Designing a minibinder against an Atribacterota dUTP diphosphatase

The target is a dUTP diphosphatase from Atribacterota, an enzyme that hydrolyzes dUTP to dUMP and pyrophosphate. The site is a patch of strands and adjoining loops, where exposed hydrophobic side chains lie beside charged ones.

Target sequence: MKKKVVIQFKKLTERANIPRFAYQDDACFDLFSPVEMIVFPQKSVIIDLEIASEFPVGFEVVLRPRSGLGIKKGIMIHIGTIDSGYRGSWIVRLFNFGDHPYTIHAGDRIAQGALREIPQVEIIESDEISSSSRGTNGLGSTGK

Starting binder, 63 residues: RIPWFKYIQIDHEFYFKQTEPELKKDKNGEEYTEVTYKNSKGETATLDMYIKDGEVYKAKRYV

Computed backbone of the complex, before any changes:
Amino acid sequence: MKKKVVIQFKKLTERANIPRFAYQDDACFDLFSPVEMIVFPQKSVIIDLEIASEFPVGFEVVLRPRSGLGIKKGIMIHIGTIDSGYRGSWIVRLFNFGDHPYTIHAGDRIAQGALREIPQVEIIESDEISSSSRGTNGLGSTGK
Amino acid sequence: RIPWFKYIQIDHEFYFKQTEPELKKDKNGEEYTEVTYKNSKGETATLDMYIKDGEVYKAKRYV
């Protein structure tokens, strides 16, 4: 049995909604809009979720779109990271890449979050990078 | 469940409702609801919403 990592949420307003998993084993928890908002076609809006969080150092929260909204309606969000030390309100920006207005109702699930463990990283400059089987053959490389 | 937007965003600036919803008809006889909004600078925007079954299916915005 894996030890659970705790993320604490505080409602910053009475109308805020604490994030929840739809199913116990889901990778992502749902994020809720406390407000009603229309998102015009080909435009975006910023939604303050009116929640703050605390979770251990060594983790981040990755913000993700709801797959149904993205696939079926073209509703996406900014790709965002919540750092473990951030105590401000969580904010998401929703983009409507569809052709129709999209209505957010108060209490709607508008995004998802996933708590991820991250390694400690030291960044160093080096004059040399070791060879590999991939080498410099990346996207669009014409090779050797 | 008809959405009555207390505010909207235009270019990420908030515009707040100034008028009660007014039911109107366009040149084709189709009904829409009009609401006027104002930002903190006093600039106005008008939103014409076409609503069916509680959902806005078409909207026009005038700044």

At the start, binder Phe5 lies against target Glu36, Met37, Ile38 and Thr103. The binder's first strand runs past target Met37, the following loop reaches target Arg93, and strands 5 and 6 between them cover target Phe40 and Pro101.

Structures and binding changes alike are computed here, not measured in the lab. Each step edits the best design so far, the incumbent, and is judged against it.

1. Calculations indicate that Y57L is neutral toward complex formation. On binder strand 6, tyrosine and leucine both only graze target His100 and Pro101, so there is probably little to lose. A salt bridge appears between binder Asp11 and target Lys43 without evident benefit, and the starting design remains the incumbent.

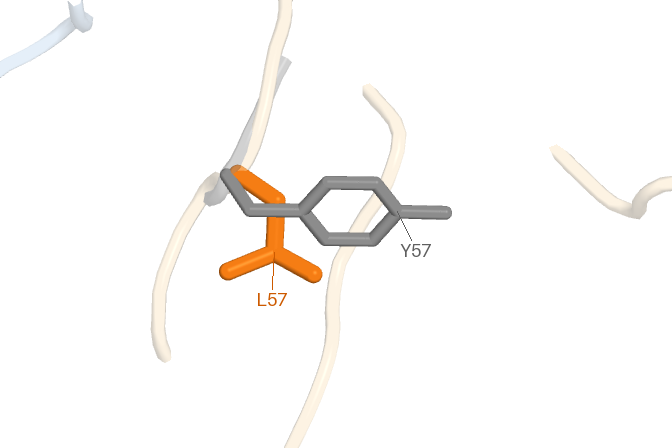
Y57L, with the old side chain gray and the new one orange; target residues, blue in close-ups, are too distant to be drawn here. Dashes in these pictures mark polar contacts in a single prediction; the text counts only contacts that most of the models share.

2. The binder is changed by H12D, and what follows is a large predicted gain in binding. Binder His12, in a loop, hydrogen-bonds to target Ser44 and Arg93 and rests against Ile46 and Arg93. Aspartate trades all this for a salt bridge with Arg93, suggesting that a complementary charge is worth more here than histidine's broader contact. The edit is kept.

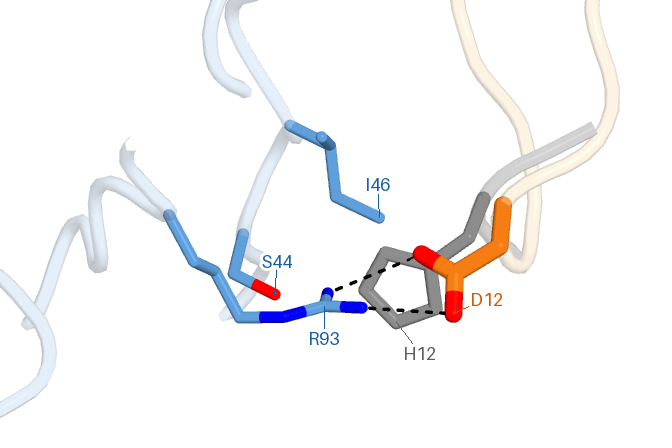
H12D with target Ser44, Ile46 and Arg93.

3. Per the model, R61L probably enhances recognition of the target. Both side chains reach from strand 6 to target Phe40, but arginine also puts a positive charge near target Lys43. Leucine plausibly removes that repulsion while preserving the packing. Elsewhere, binder Asp11 pairs with Lys43, and binder Phe5 loses its backbone hydrogen bond to target Glu36. This becomes the incumbent.

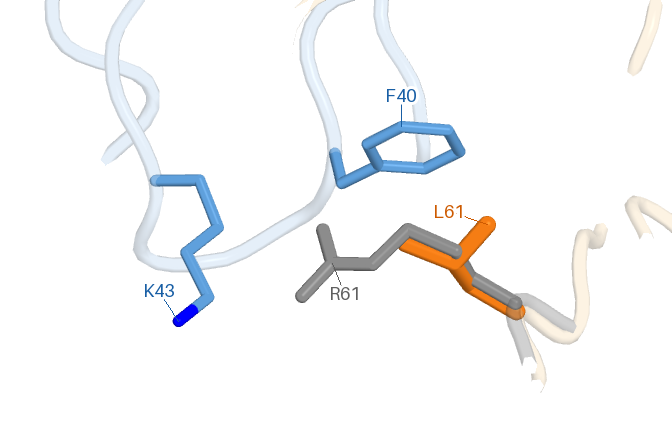
R61L with target Phe40 and Lys43.

4. F5Y is calculated to strongly disfavor complex formation. Tyrosine keeps this loop residue's contacts with target Glu36, Met37, Ile38 and Thr103 and adds a hydrogen bond to Thr103, so the contacts don't explain the loss. Perhaps the hydroxyl is costly to accommodate or to strip of water. Phe5 stays.

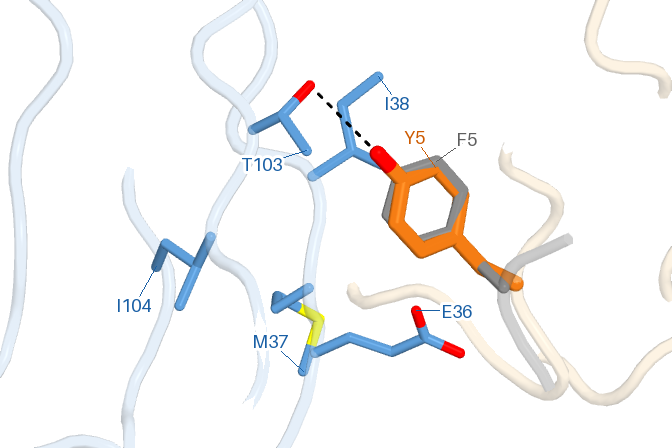
F5Y with target Glu36, Met37, Ile38, Thr103 and Ile104.

5. With Q9G, the predicted consequence is severely impaired binding. From strand 1, binder Gln9 nestles against target Met37, Val45 and Ile46 and hydrogen-bonds to the Ile46 backbone. The glycine variant cannot be placed reliably on the target, presumably because that anchor is gone and the strand is more flexible. The edit is dropped.

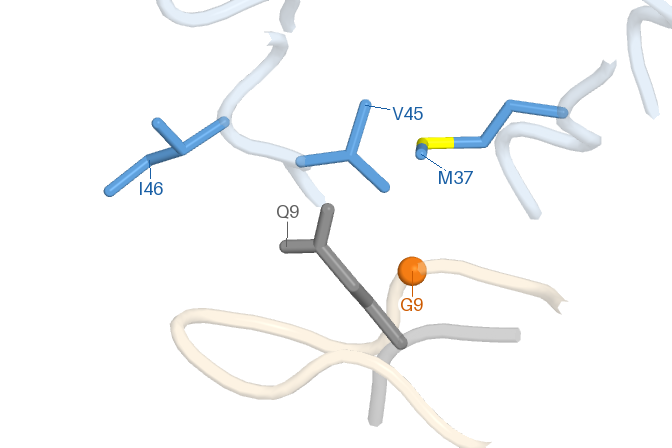
Q9G with target Met37, Val45 and Ile46.

6. According to the model, L47I with K58L probably impairs recognition. Binder residue 47, on strand 5, still meets target Phe40, and residue 58, on strand 6, still only brushes target Pro101. Binder Ala59 even gains contact with Phe40. Nothing here explains the decline or separates the two edits, and neither is kept.

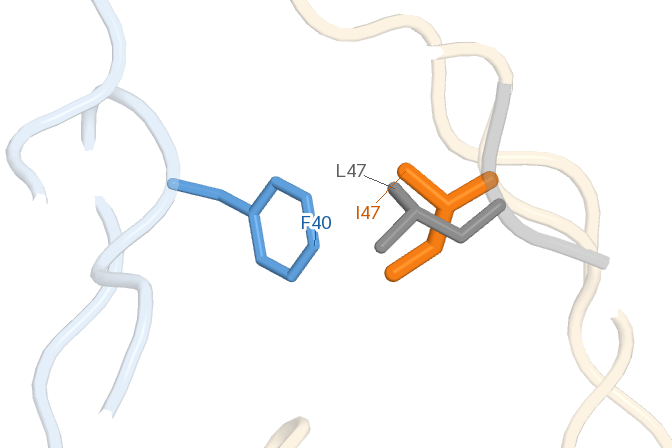
L47I with target Phe40.

7. Calculations indicate that F5I with D12I heavily disfavors the complex. The pair removes the aromatic ring lying by target Met37 and Ile38 along with the charge facing target Arg93, and no dependable bound arrangement emerges. Either loop edit could be responsible, and the incumbent stands.

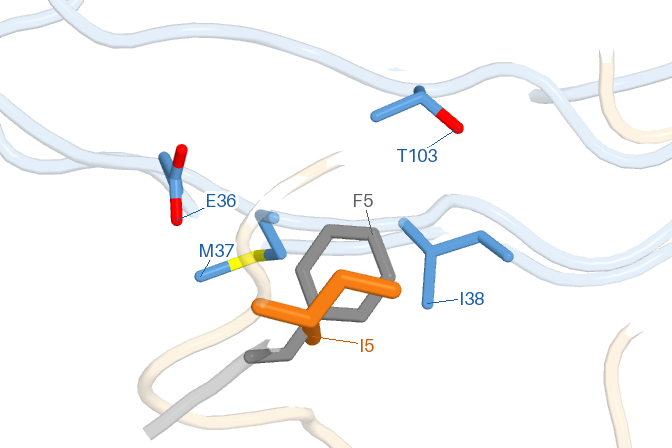
F5I with target Glu36, Met37, Ile38 and Thr103.

8. The binder takes Y7E and F16P, and modelled binding falls sharply. Glutamate loses most of binder Tyr7's contact with target Met37. Binder residue 16 has no consistent target contact either way, but it sits in strand 2, where proline, lacking a backbone NH, could disrupt the sheet. The two effects can't be separated, and both edits are discarded.

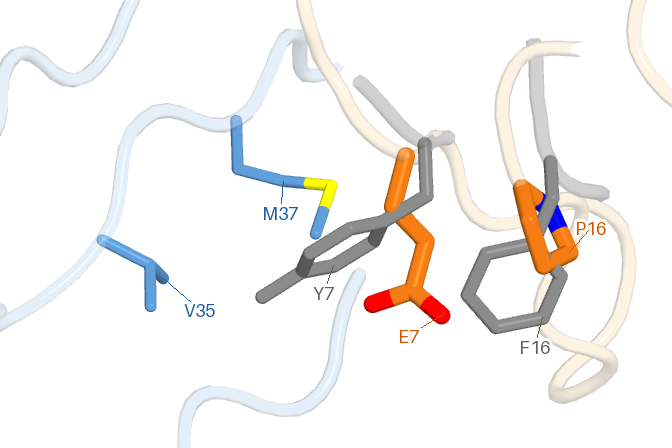
Y7E and F16P with target Val35 and Met37.

9. Per the model, Y7S probably leaves recognition intact. Serine hardly reaches target Met37 from strand 1, and the contacts of binder Ile8 with target Phe40 and binder Asp11 with target Lys43 also lapse. The ring therefore seems dispensable, which shifts suspicion in step 8 toward the proline or the added charge. With no gain, Tyr7 stays.

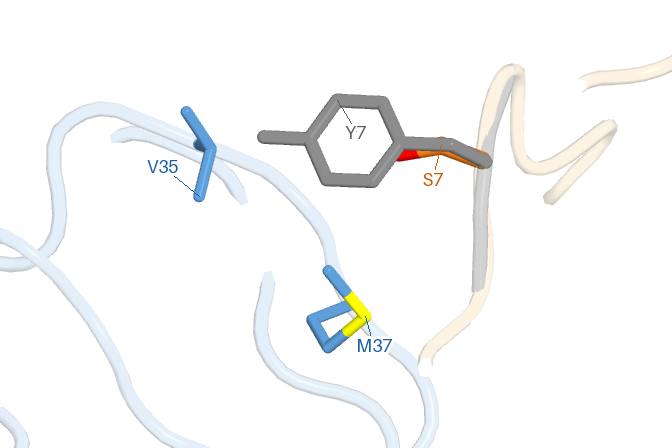
Y7S with target Val35 and Met37.

10. Y7F is computed to be neutral toward complex formation. Phenylalanine keeps the contact with target Met37 and extends to Val35, while binder Ile8 comes off target Phe40. Neither the hydroxyl nor the extra hydrophobic contact appears to count for much, and the incumbent is unchanged.

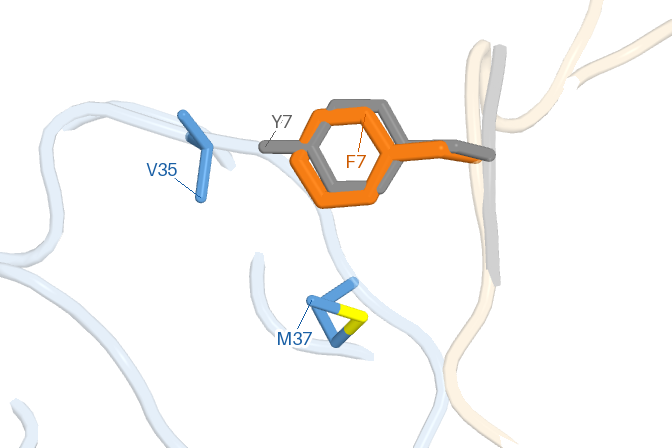
Y7F with target Val35 and Met37.

11. The edit is A59G, and what follows is a large predicted loss of binding. The methyl group of binder Ala59 sits against target Pro101, which glycine scarcely contacts. Glycine is also a poor strand former, so the cost may combine a packing gap with a looser strand 6. Ala59 is retained.

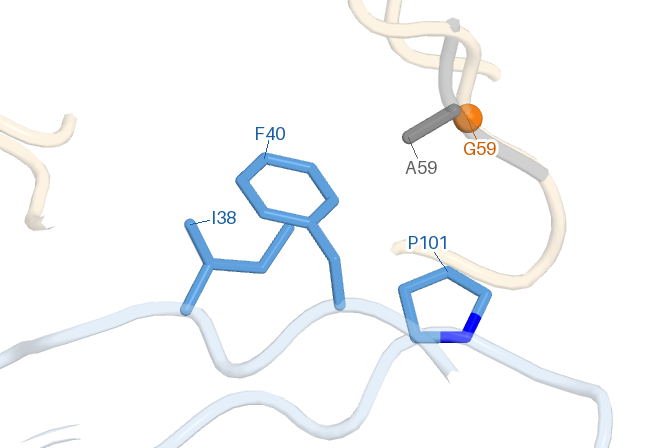
A59G with target Ile38, Phe40 and Pro101.

12. The model suggests that Y7I with K58D leaves recognition about the same. Isoleucine only skims target Met37, and binder Ile8 loses contact with target Phe40. Binder residue 58 stays at the fringe of target Pro101, which may be why reversing its charge is tolerated. Neither edit is adopted.

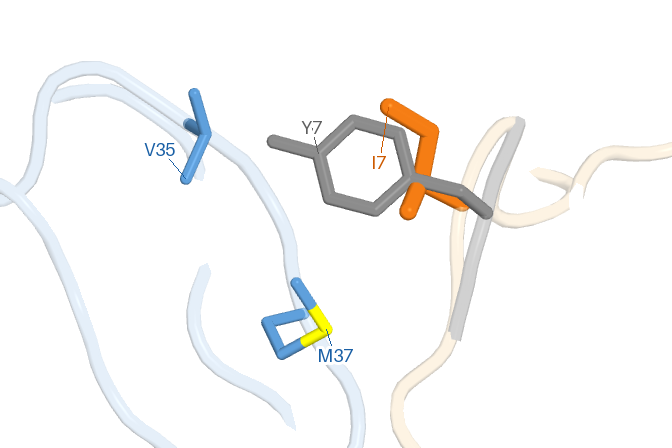
Y7I with target Val35 and Met37.

13. Calculations indicate that Y7H with Q9V strongly disfavors complex formation. Histidine makes little contact with target Met37. Valine still touches target Met37 and Val45 but loses both the packing and the hydrogen bond at Ile46. Given the tolerance at binder position 7, Q9V is the likelier cause, though it isn't tested alone. The incumbent holds.

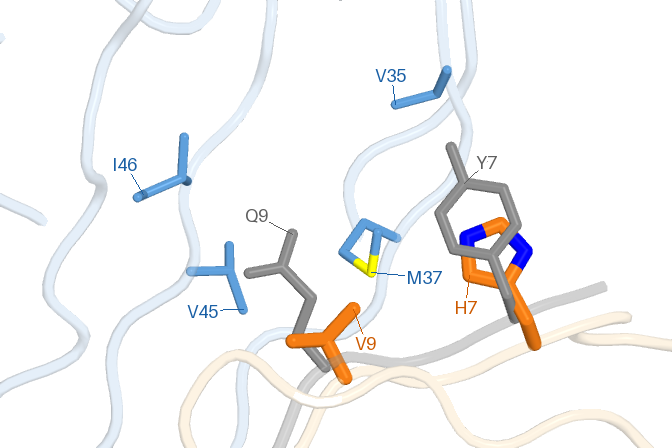
Q9V and Y7H with target Val35, Met37, Val45 and Ile46.

14. The binder is changed by K58L alone, with no net effect on predicted binding. As in step 6, leucine remains marginal to target Pro101, and binder Ala59 picks up target Phe40. That points to L47I as the source of the earlier loss, perhaps because its branching fits less well beside Phe40. Lys58 stays.

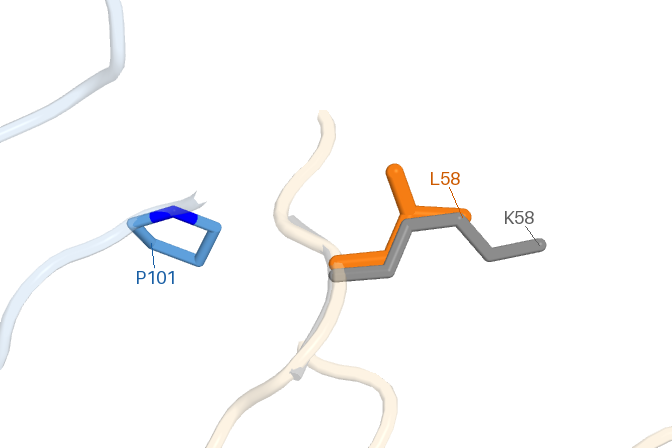
K58L with target Pro101.

15. Per the model, W4K with F14N probably enhances recognition. Binder Trp4 only grazes target Glu36, whereas Lys4 makes a backbone hydrogen bond to it. Binder Phe5 regains its own backbone bond to Glu36, and binder Arg1 hydrogen-bonds to target His105. On strand 2, Asn14 gives up a faint contact with target Met37, while binder Ile8 and Asp11 let go of target Phe40 and Lys43, respectively. A better seated N-terminal loop could explain the gain, but neither edit can be credited alone. Both are carried forward.

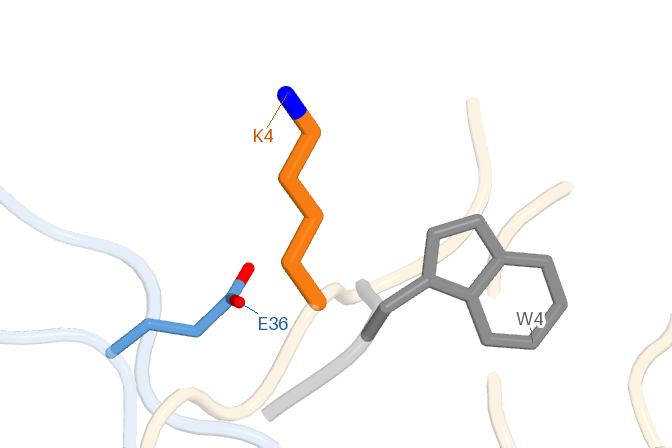
W4K with target Glu36.

16. K4N comes out neutral toward complex formation in the calculations. Asparagine keeps only a light contact with target Glu36, and the hydrogen bonds just gained by binder residues 1, 4 and 5 disappear. Those bonds thus look inessential, and step 15 may owe more to removing one or both aromatic side chains. Lys4 remains.

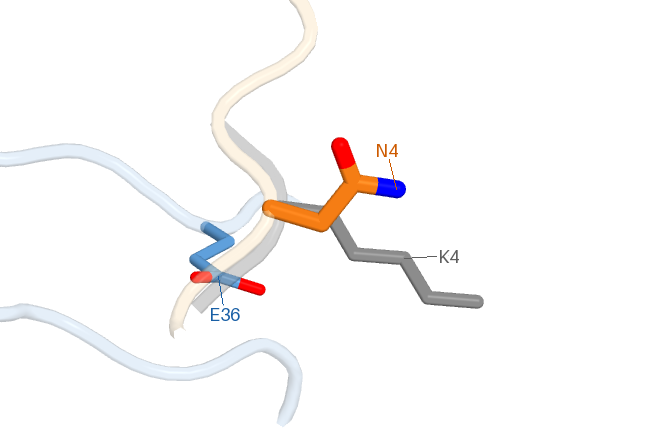
K4N with target Glu36.

17. With I8M, the expected result is weaker binding. Binder Ile8, on strand 1, rests on target Ile38, whereas methionine lies against Phe40 instead. The branched, strand-favoring isoleucine may simply fit better than a flexible chain. The salt bridge from binder Asp11 to target Lys43 returns without making up the difference, and the edit is dropped.

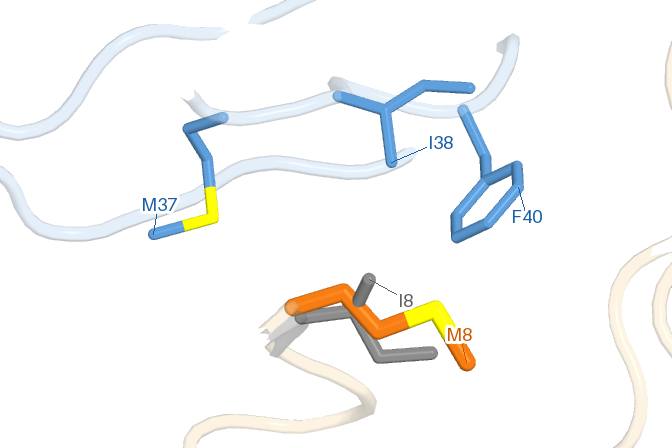
I8M with target Met37, Ile38 and Phe40.

18. According to the model, D12I probably impairs recognition severely. Isoleucine cannot form the loop's salt bridge to target Arg93, and the binder's placement becomes uncertain. Together with step 2, this suggests that the spot needs a polar partner, preferably an acidic one. D12I could also account for step 7, leaving the effect of F5I unknown. Asp12 stays.

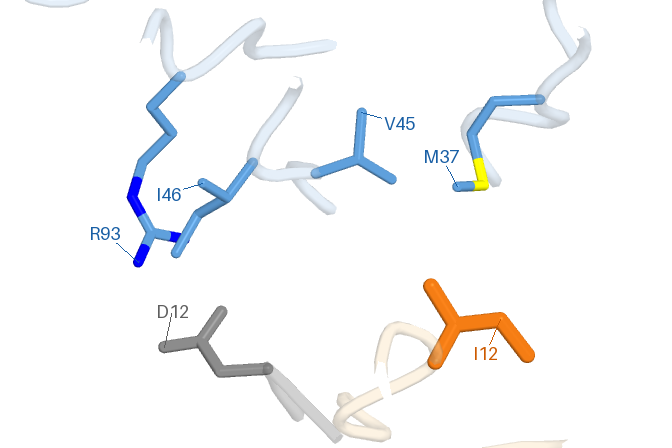
D12I, laid onto the incumbent's pose, with target Met37, Val45, Ile46 and Arg93.

19. Calculations indicate that L47R disfavors complex formation. Arginine still lies against target Phe40, which binder Ile8 now also contacts, while binder Arg1 loses its hydrogen bond to target His105. That bond is lost harmlessly in step 16, so a likelier reason is that a long, charged side chain suits Phe40 less well than leucine. The edit is not kept.

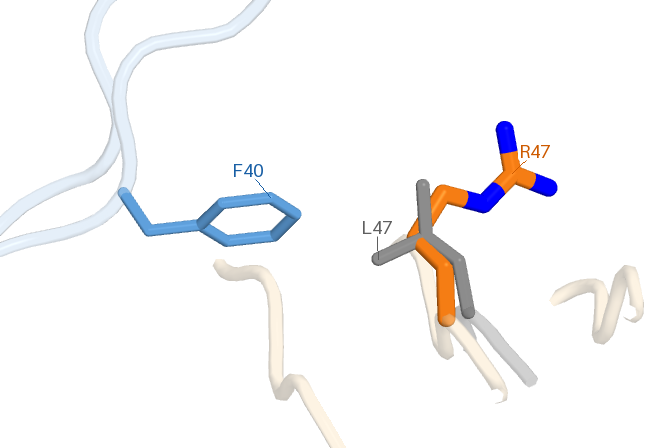
L47R with target Phe40.

The best design overall is the incumbent from step 15, carrying W4K, H12D, F14N and R61L. It is predicted to bind far better than the start, and its interface is modelled with confidence.

Final binder: RIPKFKYIQIDDENYFKQTEPELKKDKNGEEYTEVTYKNSKGETATLDMYIKDGEVYKAKLYV

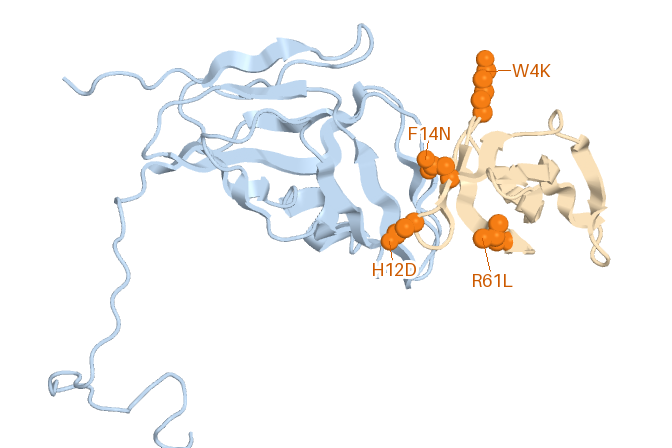
The whole final complex, with the target pale blue, the binder pale orange and the side chains that differ from the start shown as orange spheres.

For this target, the predictions favor closely fitted hydrophobic contacts backed by specific polar anchors. The anchors are an aspartate at binder position 12, facing target Arg93, and a glutamine at 9, reaching the backbone of target Ile46. For packing, they favor phenylalanine at 5 against target Met37, Ile38 and Thr103, isoleucine at 8 on target Ile38, leucines at 47 and 61 on target Phe40, and alanine at 59 against target Phe40 and Pro101. Binder Lys4 and Asn14 are preferred as a pair over the original aromatics, although asparagine serves about as well at 4. Binder positions 7 and 58 accept varied side chains.

The predictions argue against glycine at binder position 9 or 59, tyrosine at 5, isoleucine at 12, methionine at 8, and arginine at 47 or 61. Valine at 9, proline at 16 and isoleucine at 47 are also suspect, though each appears only alongside another edit. An added contact alone is a poor guide, since the salt bridge from binder Asp11 to target Lys43 comes and goes without tracking predicted binding.